# Reading a nanobody interface on aminodeoxychorismate lyase

The target is aminodeoxychorismate lyase from Clostridiales bacterium GWB2_37_7, possibly a single domain of it: MTLDQVVILASIIEREAKWDKDRKTISAVFHNRLKKNMKLESCATVQYLLKDQKPDLTYEDLKVDSPYNTYMYAGLPIGPISSPGAKSIEAALYPDDVDYLFFFVSKDGSHIFSRTYEEHLNAQNKLK

The binder is a nanobody that starts as: EVQLVESGGGLVQAGGSLRLSCVASGIIDPDGFMAWYRQPPGNERDWVATIWIGETKYADSVKGRFTVSRDNAKNTLYLQMNSLEPEDTATYYCWDLQNSIWGQGTLVTVSS

The two are predicted to dock like this:
């Protein structure tokens, strides 16, 4: 990774992670997606574009055509979306060694990780 | 045990310049990831600039005005700050990733 990529990734981790314990695992998901050329699909990147921090994004919000929108384009966004904290920079460089590809935030702010889309959907339905 | 000590802060008028230094008291990786952060009064600590393997990157608010550099012979990281604005008023901190350490900070006050 280049320095630009580290800072950009750290800025996404900074906005996605509520708890320090999740930073390296969130980083692993993003690293795994990048390796597989999957879209990152980070809500934080769309919220950055909207400048209003909506708690629930609409389907139309996800369609904003911007090089920051990770629902539209694979890879990292064109630039950072926040001031990356030191722990988020560390997590960007040293992700956990796991094969997760999905996560979502539960009501208590903790992250729930999954290896497959089916596991992801099942975990989301269980918490409804 | 590695320690980082910042210096060069002070009071300066808007439009002025300062050069901050961060001296390491032990062996640091000459290509290691190091950064400057700043904490404005009453606010959170914000990222300013990084240097890693000869590459540099800056926060948008300081791009074109600030320059980070290092002198490995002196174990020193520098932040050259030009065209200072009152919004640059903060305590500036040096950070080293490898040792997971911060300096004590140096206060920069920019008056109008």
């Amino acid at each position: 990774m280049t320095l630009d990529q580290v800072v950009i990734l750290a800025s996404i981790i900074e906005r996605e992670a509520k708890w320090d314990k999740d930073r390296k695992t969130i980083s692993a998901v993003f690293h795994n997606r990048l390796k597989k050329n999957m879209k990152l699909e980070s809500c934080a990147t769309v919220q950055y574009l909207l400048k209003d921090q909506k708690p629930d994004l609409t389907y139309e919000d996800l369609k904003v055509d911007s090089p920051y929108n990770t629902y539209m384009y694979a890879g990292l966004p064109i630039g950072p979306i926040s001031s990356p904290g030191a722990k988020s920079i560390e997590a960007a460089l040293y992700p956990d060694d796991v094969d997760y590809l999905f996560f979502f935030v539960s009501k208590d702010g903790s992250h729930i990780f999954s290896r497959t889309y089916e596991e992801h959907l099942n975990a989301q339905n269980k918490l409804k | 045990e590695v320690q980082l000590v910042e210096s060069g802060g002070g009071l300066v008028q808007a439009g002025g310049s300062l050069r901050l230094s961060c001296v390491a008291s032990g062996i640091i990786d000459p290509d290691g990831f190091m950064a400057w952060y700043r904490q404005p009064p009453g606010n959170e600590r914000d990222w300013v600039a990084t240097i890693w393997i000869g590459e540099t990157k800056y926060a948008d608010s300081v791009k074109g005005r600030f320059t980070v550099s290092r002198d490995n012979a002196k174990n020193t990281l520098y932040l050259q700050m030009n065209s200072l604005e009152p919004e640059d008023t903060a305590t500036y901190y040096c950070w080293d990733l490898q040792n997971s350490i911060w300096g004590q900070g140096t206060l920069v006050t920019v008056s109008s």

The site is largely hydrophobic. Target L3, D4, V6, V7, A86, I89, E90 and L93 lie in helices, and M1, T2, S83, P84, G85 and Y94 lie in loops. Numbering is sequential along each chain and follows no antibody scheme.

All structures here are computed, and every effect on binding is a judgment drawn from how a prediction rates the interface, with nothing measured. Each candidate adds binder mutations to the template, the best design so far.

## Candidate 1

What do W52Y and T56Q, both in CDR2, do to the starting design?

The candidate underperforms badly in silico, with no reliable binding pose. Binder W52 rests against target L3 and L93 in the template, while T56 only grazes L3. Tyrosine's smaller, more polar ring may cover those leucines poorly, though T56Q could also contribute.

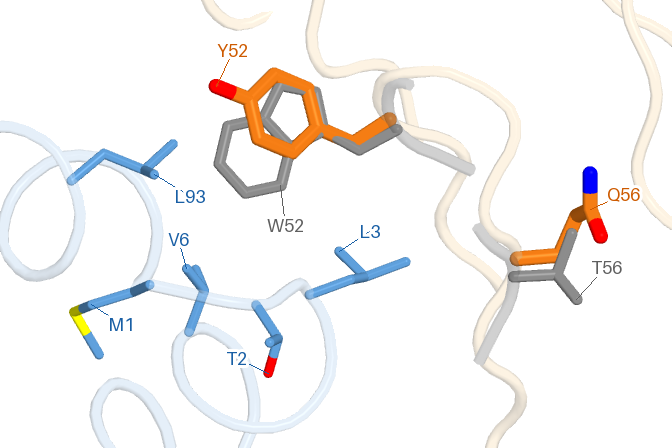
W52Y and T56Q near target L3, V6 and L93, with old side chains gray, new ones orange and target residues blue. Here and below, any dashes link polar atoms that lie close in one sampled model; a bond that most other predictions lack is treated as absent in the text.

## Candidate 2

How does W52V fare together with K57R?

It underperforms by a wide margin in silico and cannot be placed with confidence. Valine has little of tryptophan's reach toward target L3 and L93. Binder K57, in CDR2, lies against target L3, D4 and V7 and forms a salt bridge with D4. Arginine keeps that charge but changes the shape.

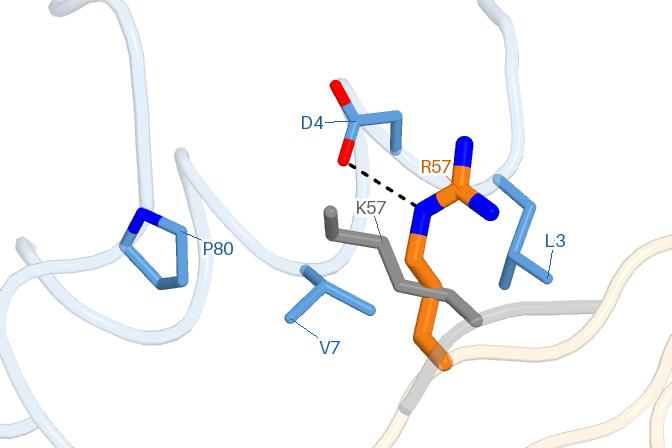
K57R beside target L3, D4 and V7.

## Candidate 3

What happens with W52L and E55Q in CDR2?

The pair underperforms in silico. Binder L52 still touches target L3 but loses L93. Q55 also stays against L3, without the hydrogen bond E55 makes to its backbone. Either loss could explain the decline.

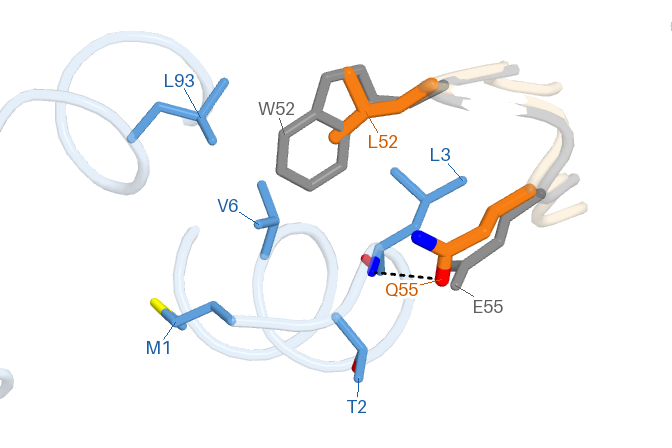
W52L and E55Q near target T2, L3 and L93.

## Candidate 4

What follows from F33K in CDR1, combined with E55R?

In silico, this falls far below the template and yields no dependable pose. Binder F33 sits among target L3, V6, I89 and L93, where burying a charge is probably costly. E55R also reverses the charge beside target L3, so the cause may be shared.

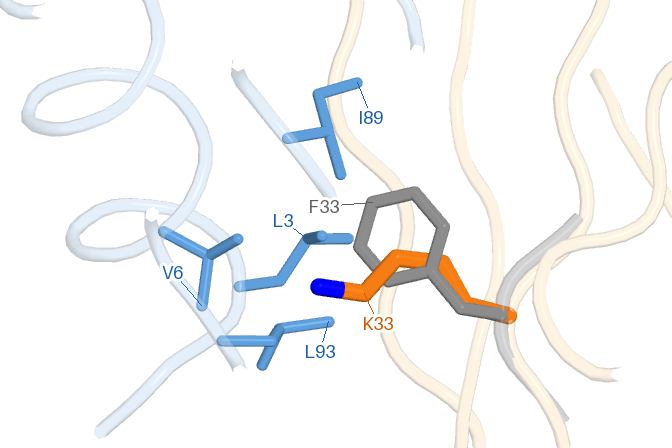
F33K overlaid on the template's pose, with target L3, V6, I89 and L93.

## Candidate 5

How do F33Y and K57R compare with the template?

They underperform heavily in silico, leaving the pose uncertain. Both mutations are conservative, but tyrosine brings a hydroxyl to the nonpolar cluster around binder position 33, and arginine brings a broader tip to the spot facing target D4. Neither is tested alone.

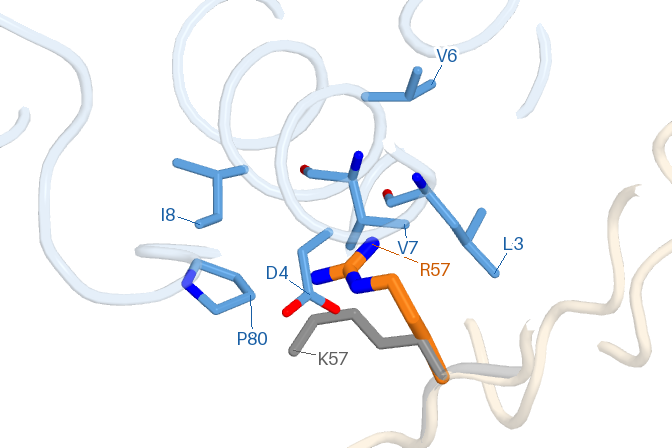
K57R overlaid on the template's pose, near target L3, D4 and V7.

## Candidate 6

And if F33Y is paired with E55L?

Again the candidate underperforms greatly in silico, without a convincing pose. Leucine's side chain cannot hydrogen-bond to the backbone of target L3. F33Y now appears with two different partners, which casts suspicion on its hydroxyl without proving the case.

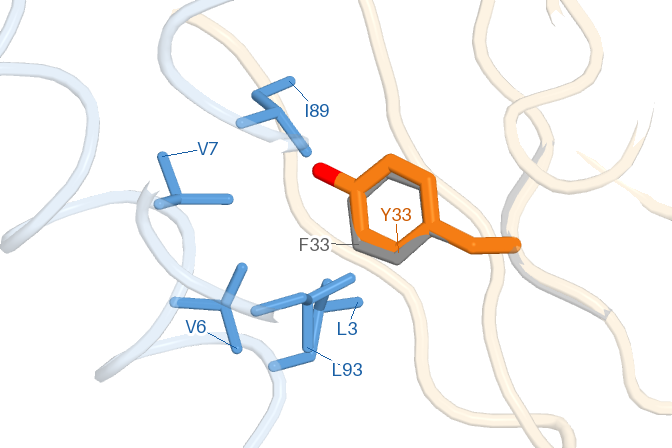
F33Y overlaid on the template's pose, among target L3, V6, I89 and L93.

## Candidate 7

What is the effect of F33L with W95F in CDR3?

The design underperforms sharply in silico, and no trustworthy pose emerges. Binder W95 covers target A86 and I89, and F33 also reaches I89. Both replacements stay hydrophobic, but shrinking the two together may leave that helix underpacked.

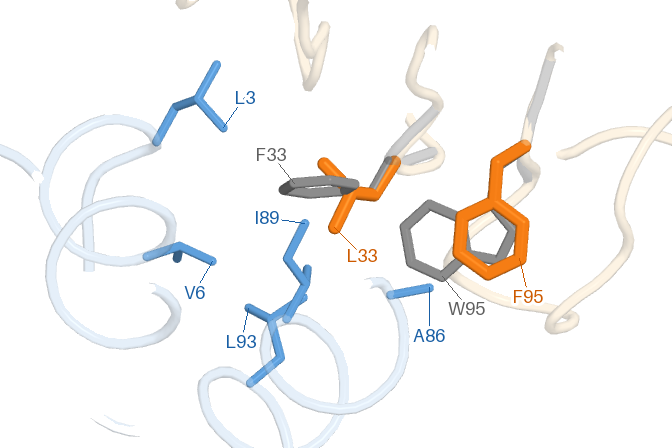
F33L and W95F overlaid on the template's pose, with target L3, A86, I89 and L93.

## Candidate 8

What comes of M34Q in CDR1 and T56S in CDR2?

This pair outperforms in silico and becomes the template. Binder position 34 has no lasting target contact before or after, and S56 only brushes target L3, as threonine does. The contacts do not explain the gain.

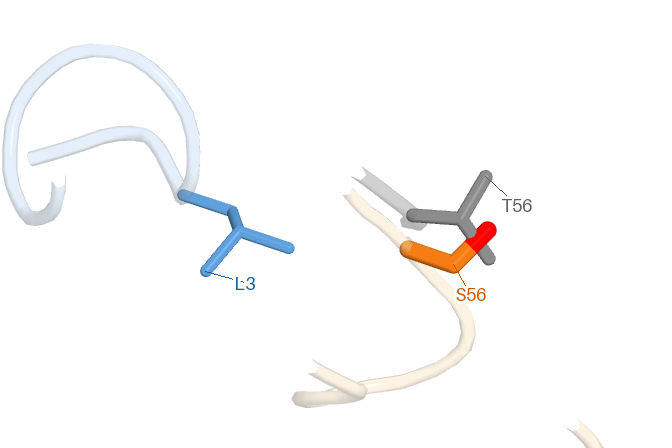
T56S next to target L3.

## Candidate 9

How does F33L do alongside N99L in CDR3?

It underperforms severely in silico, with no settled pose. Leucine replaces the ring that touches target L3, V6, I89 and L93, while binder N99 has no stable contact to lose. Reduced packing is one possibility, but the pair does not isolate it.

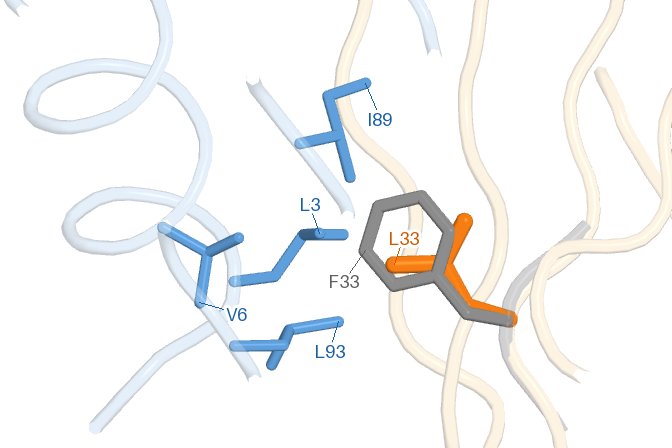
F33L overlaid on the template's pose, facing target L3, V6, I89 and L93.

## Candidate 10

Where do S56H and W95Y leave the design?

They leave it far behind the template in silico, lacking a credible pose. Histidine adds bulk where binder S56 hardly meets target L3. Tyrosine offers target A86 and I89 a smaller, more polar ring than W95 does, which may suit that nonpolar surface less well.

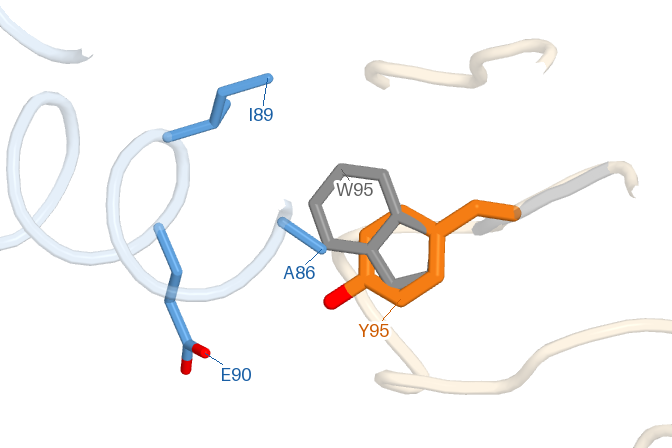
W95Y overlaid on the template's pose, near target A86, I89 and E90.

## Candidate 11

What about E55A with L97Y in CDR3?

The combination underperforms by a long way in silico, and its placement is unreliable. In this template, binder E55 leans on target L3, and L97 on E90 and Y94. Alanine may give up useful contact, or tyrosine may crowd the end of the target helix.

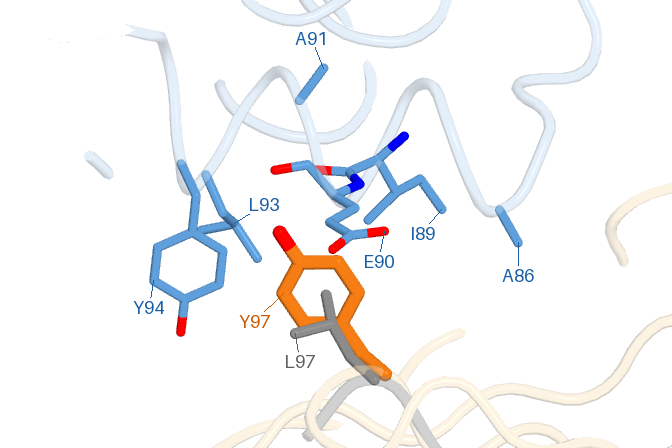
L97Y overlaid on the template's pose, near target I89, E90, L93 and Y94.

## Candidate 12

What results from I53K in CDR2 together with N99L?

The candidate outperforms in silico, so both mutations carry forward. Neither position holds a consistent target contact before or after, and binder L97 even loses its contact with target E90. An indirect effect on the loops is possible, but the contacts offer no explanation.

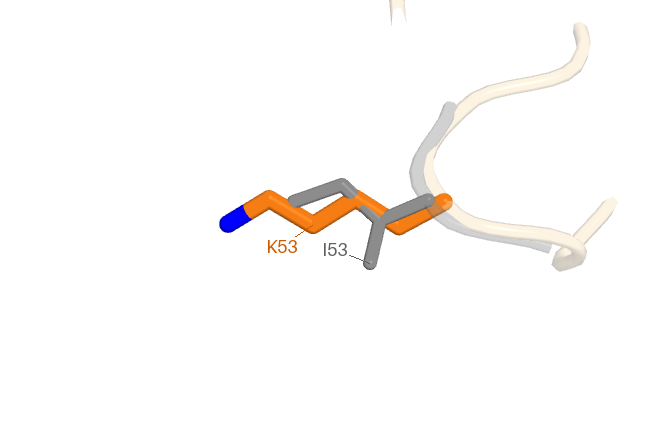
I53K, with no target residue close enough to be drawn.

## Candidate 13

What does W52Y do by itself?

It underperforms drastically in silico, with no well-defined pose. Binder W52 spans target L3, V6 and L93 in this template. Here the loss belongs to one mutation, and it suggests that the patch needs tryptophan's broad surface, beyond simply an aromatic ring.

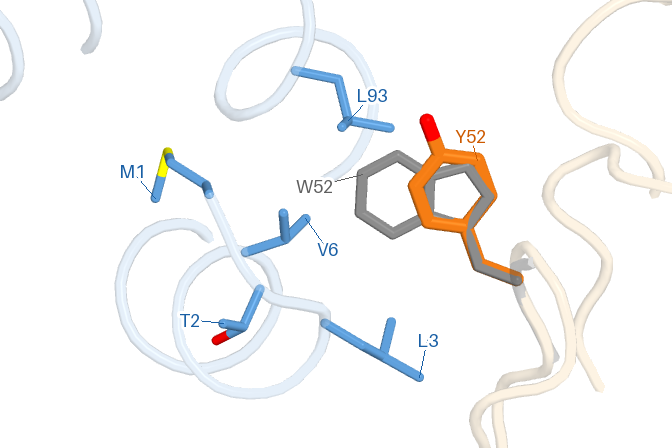
W52Y beside target L3, V6 and L93.

## Candidate 14

How do E55M and K57N perform?

In silico they underperform markedly, by a large margin, and the pose is left in doubt. Methionine removes the acidic group next to target L3. Asparagine cannot form binder K57's salt bridge to target D4, and it places a polar amide near L3 and V7. Their separate effects are unknown.

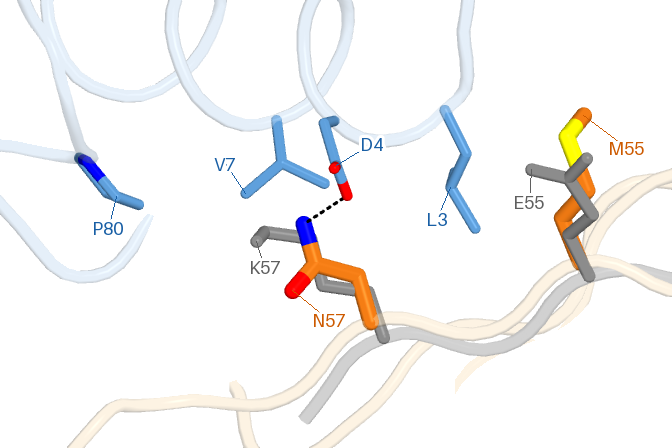
K57N and E55M near target L3, D4 and V7.

## Candidate 15

What happens when F33L is the only mutation?

It outperforms in silico and joins the template. Binder L33 keeps only target I89, giving up L3, V6 and L93. Meanwhile binder T50 regains contact with target L3, and L97 with E90, so the smaller side chain may let its neighbors settle closer.

Context evidently matters. Candidate 9 also carries L33 and L99, and differs from this design only in having I53 in place of K53.

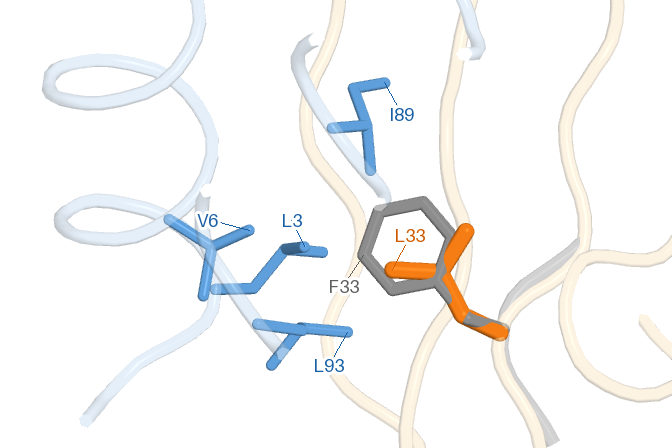
F33L among target L3, V6, I89 and L93.

## Candidate 16

What do W95Y and L97F do within CDR3?

They underperform steeply in silico, giving no pose that can be trusted. Binder W95 covers target A86 and I89, while L97 now meets I89, E90 and Y94. A smaller ring at one position and a bulkier one at the other may spoil the fit along this helix.

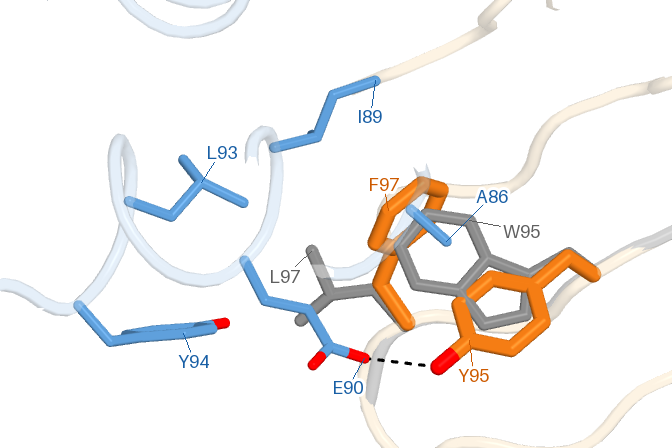
L97F and W95Y near target A86, I89, E90 and Y94.

## Candidate 17

How does the design respond to T50A and K57A in CDR2?

It outperforms in silico, and both mutations are kept. Each alanine still touches target L3. Binder position 57 loses its contacts with target D4 and V7, salt bridge included, while E55 gains target T2. Shorter side chains may let CDR2 sit more snugly, though neither mutation can be credited alone.

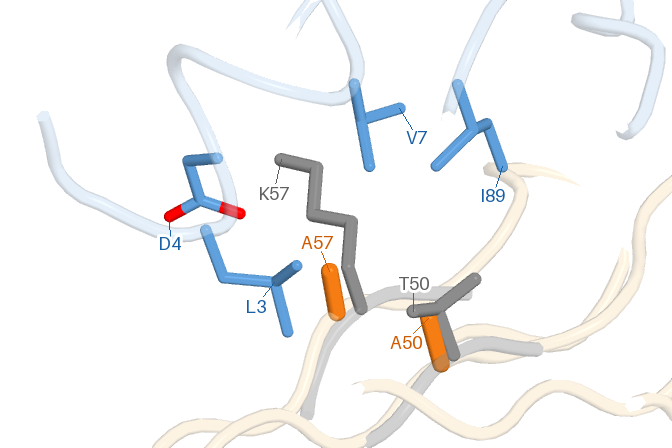
K57A and T50A near target L3, D4 and V7.

## What the target wants

Candidate 17 is the best design overall and far outperforms the start in silico, with a confidently predicted interface. It carries F33L, M34Q, T50A, I53K, T56S, K57A and N99L: EVQLVESGGGLVQAGGSLRLSCVASGIIDPDGLQAWYRQPPGNERDWVAAIWKGESAYADSVKGRFTVSRDNAKNTLYLQMNSLEPEDTATYYCWDLQLSIWGQGTLVTVSS

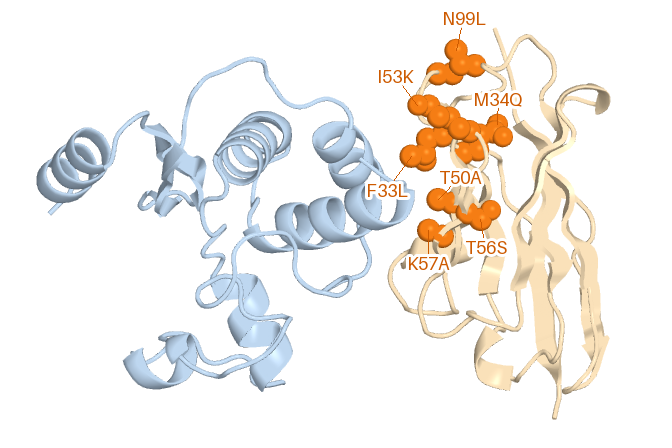
The final complex, with the target pale blue, the binder pale orange and side chains that differ from the start as orange spheres.

The predictions favor large hydrophobic cover at two binder positions: W52 over target L3 and L93, and W95 over A86 and I89. Every candidate replacing either underperforms in silico, although only W52Y is tested alone. They also favor keeping binder E55, which hydrogen-bonds to the backbone of target L3, and L97, which meets I89, E90 and Y94. The evidence for both comes from paired mutations.

The modelled framework supplies contacts that no candidate tests. Binder Y37 hydrogen-bonds to the backbone of target P84 and A86, W47 lies against V7 and P84 with a backbone hydrogen bond to S83, and W102 touches A86. In CDR3, binder Q98 adds a hydrogen bond to target Y94.

Between these anchors, the predictions favor compact nonpolar side chains: leucine at binder position 33, given the right background, and alanines together at 50 and 57. The salt bridge to target D4 appears dispensable. They disfavor smaller side chains at binder 52 and 95 and, more tentatively, charged or polar groups at 33 and aromatic rings at 97.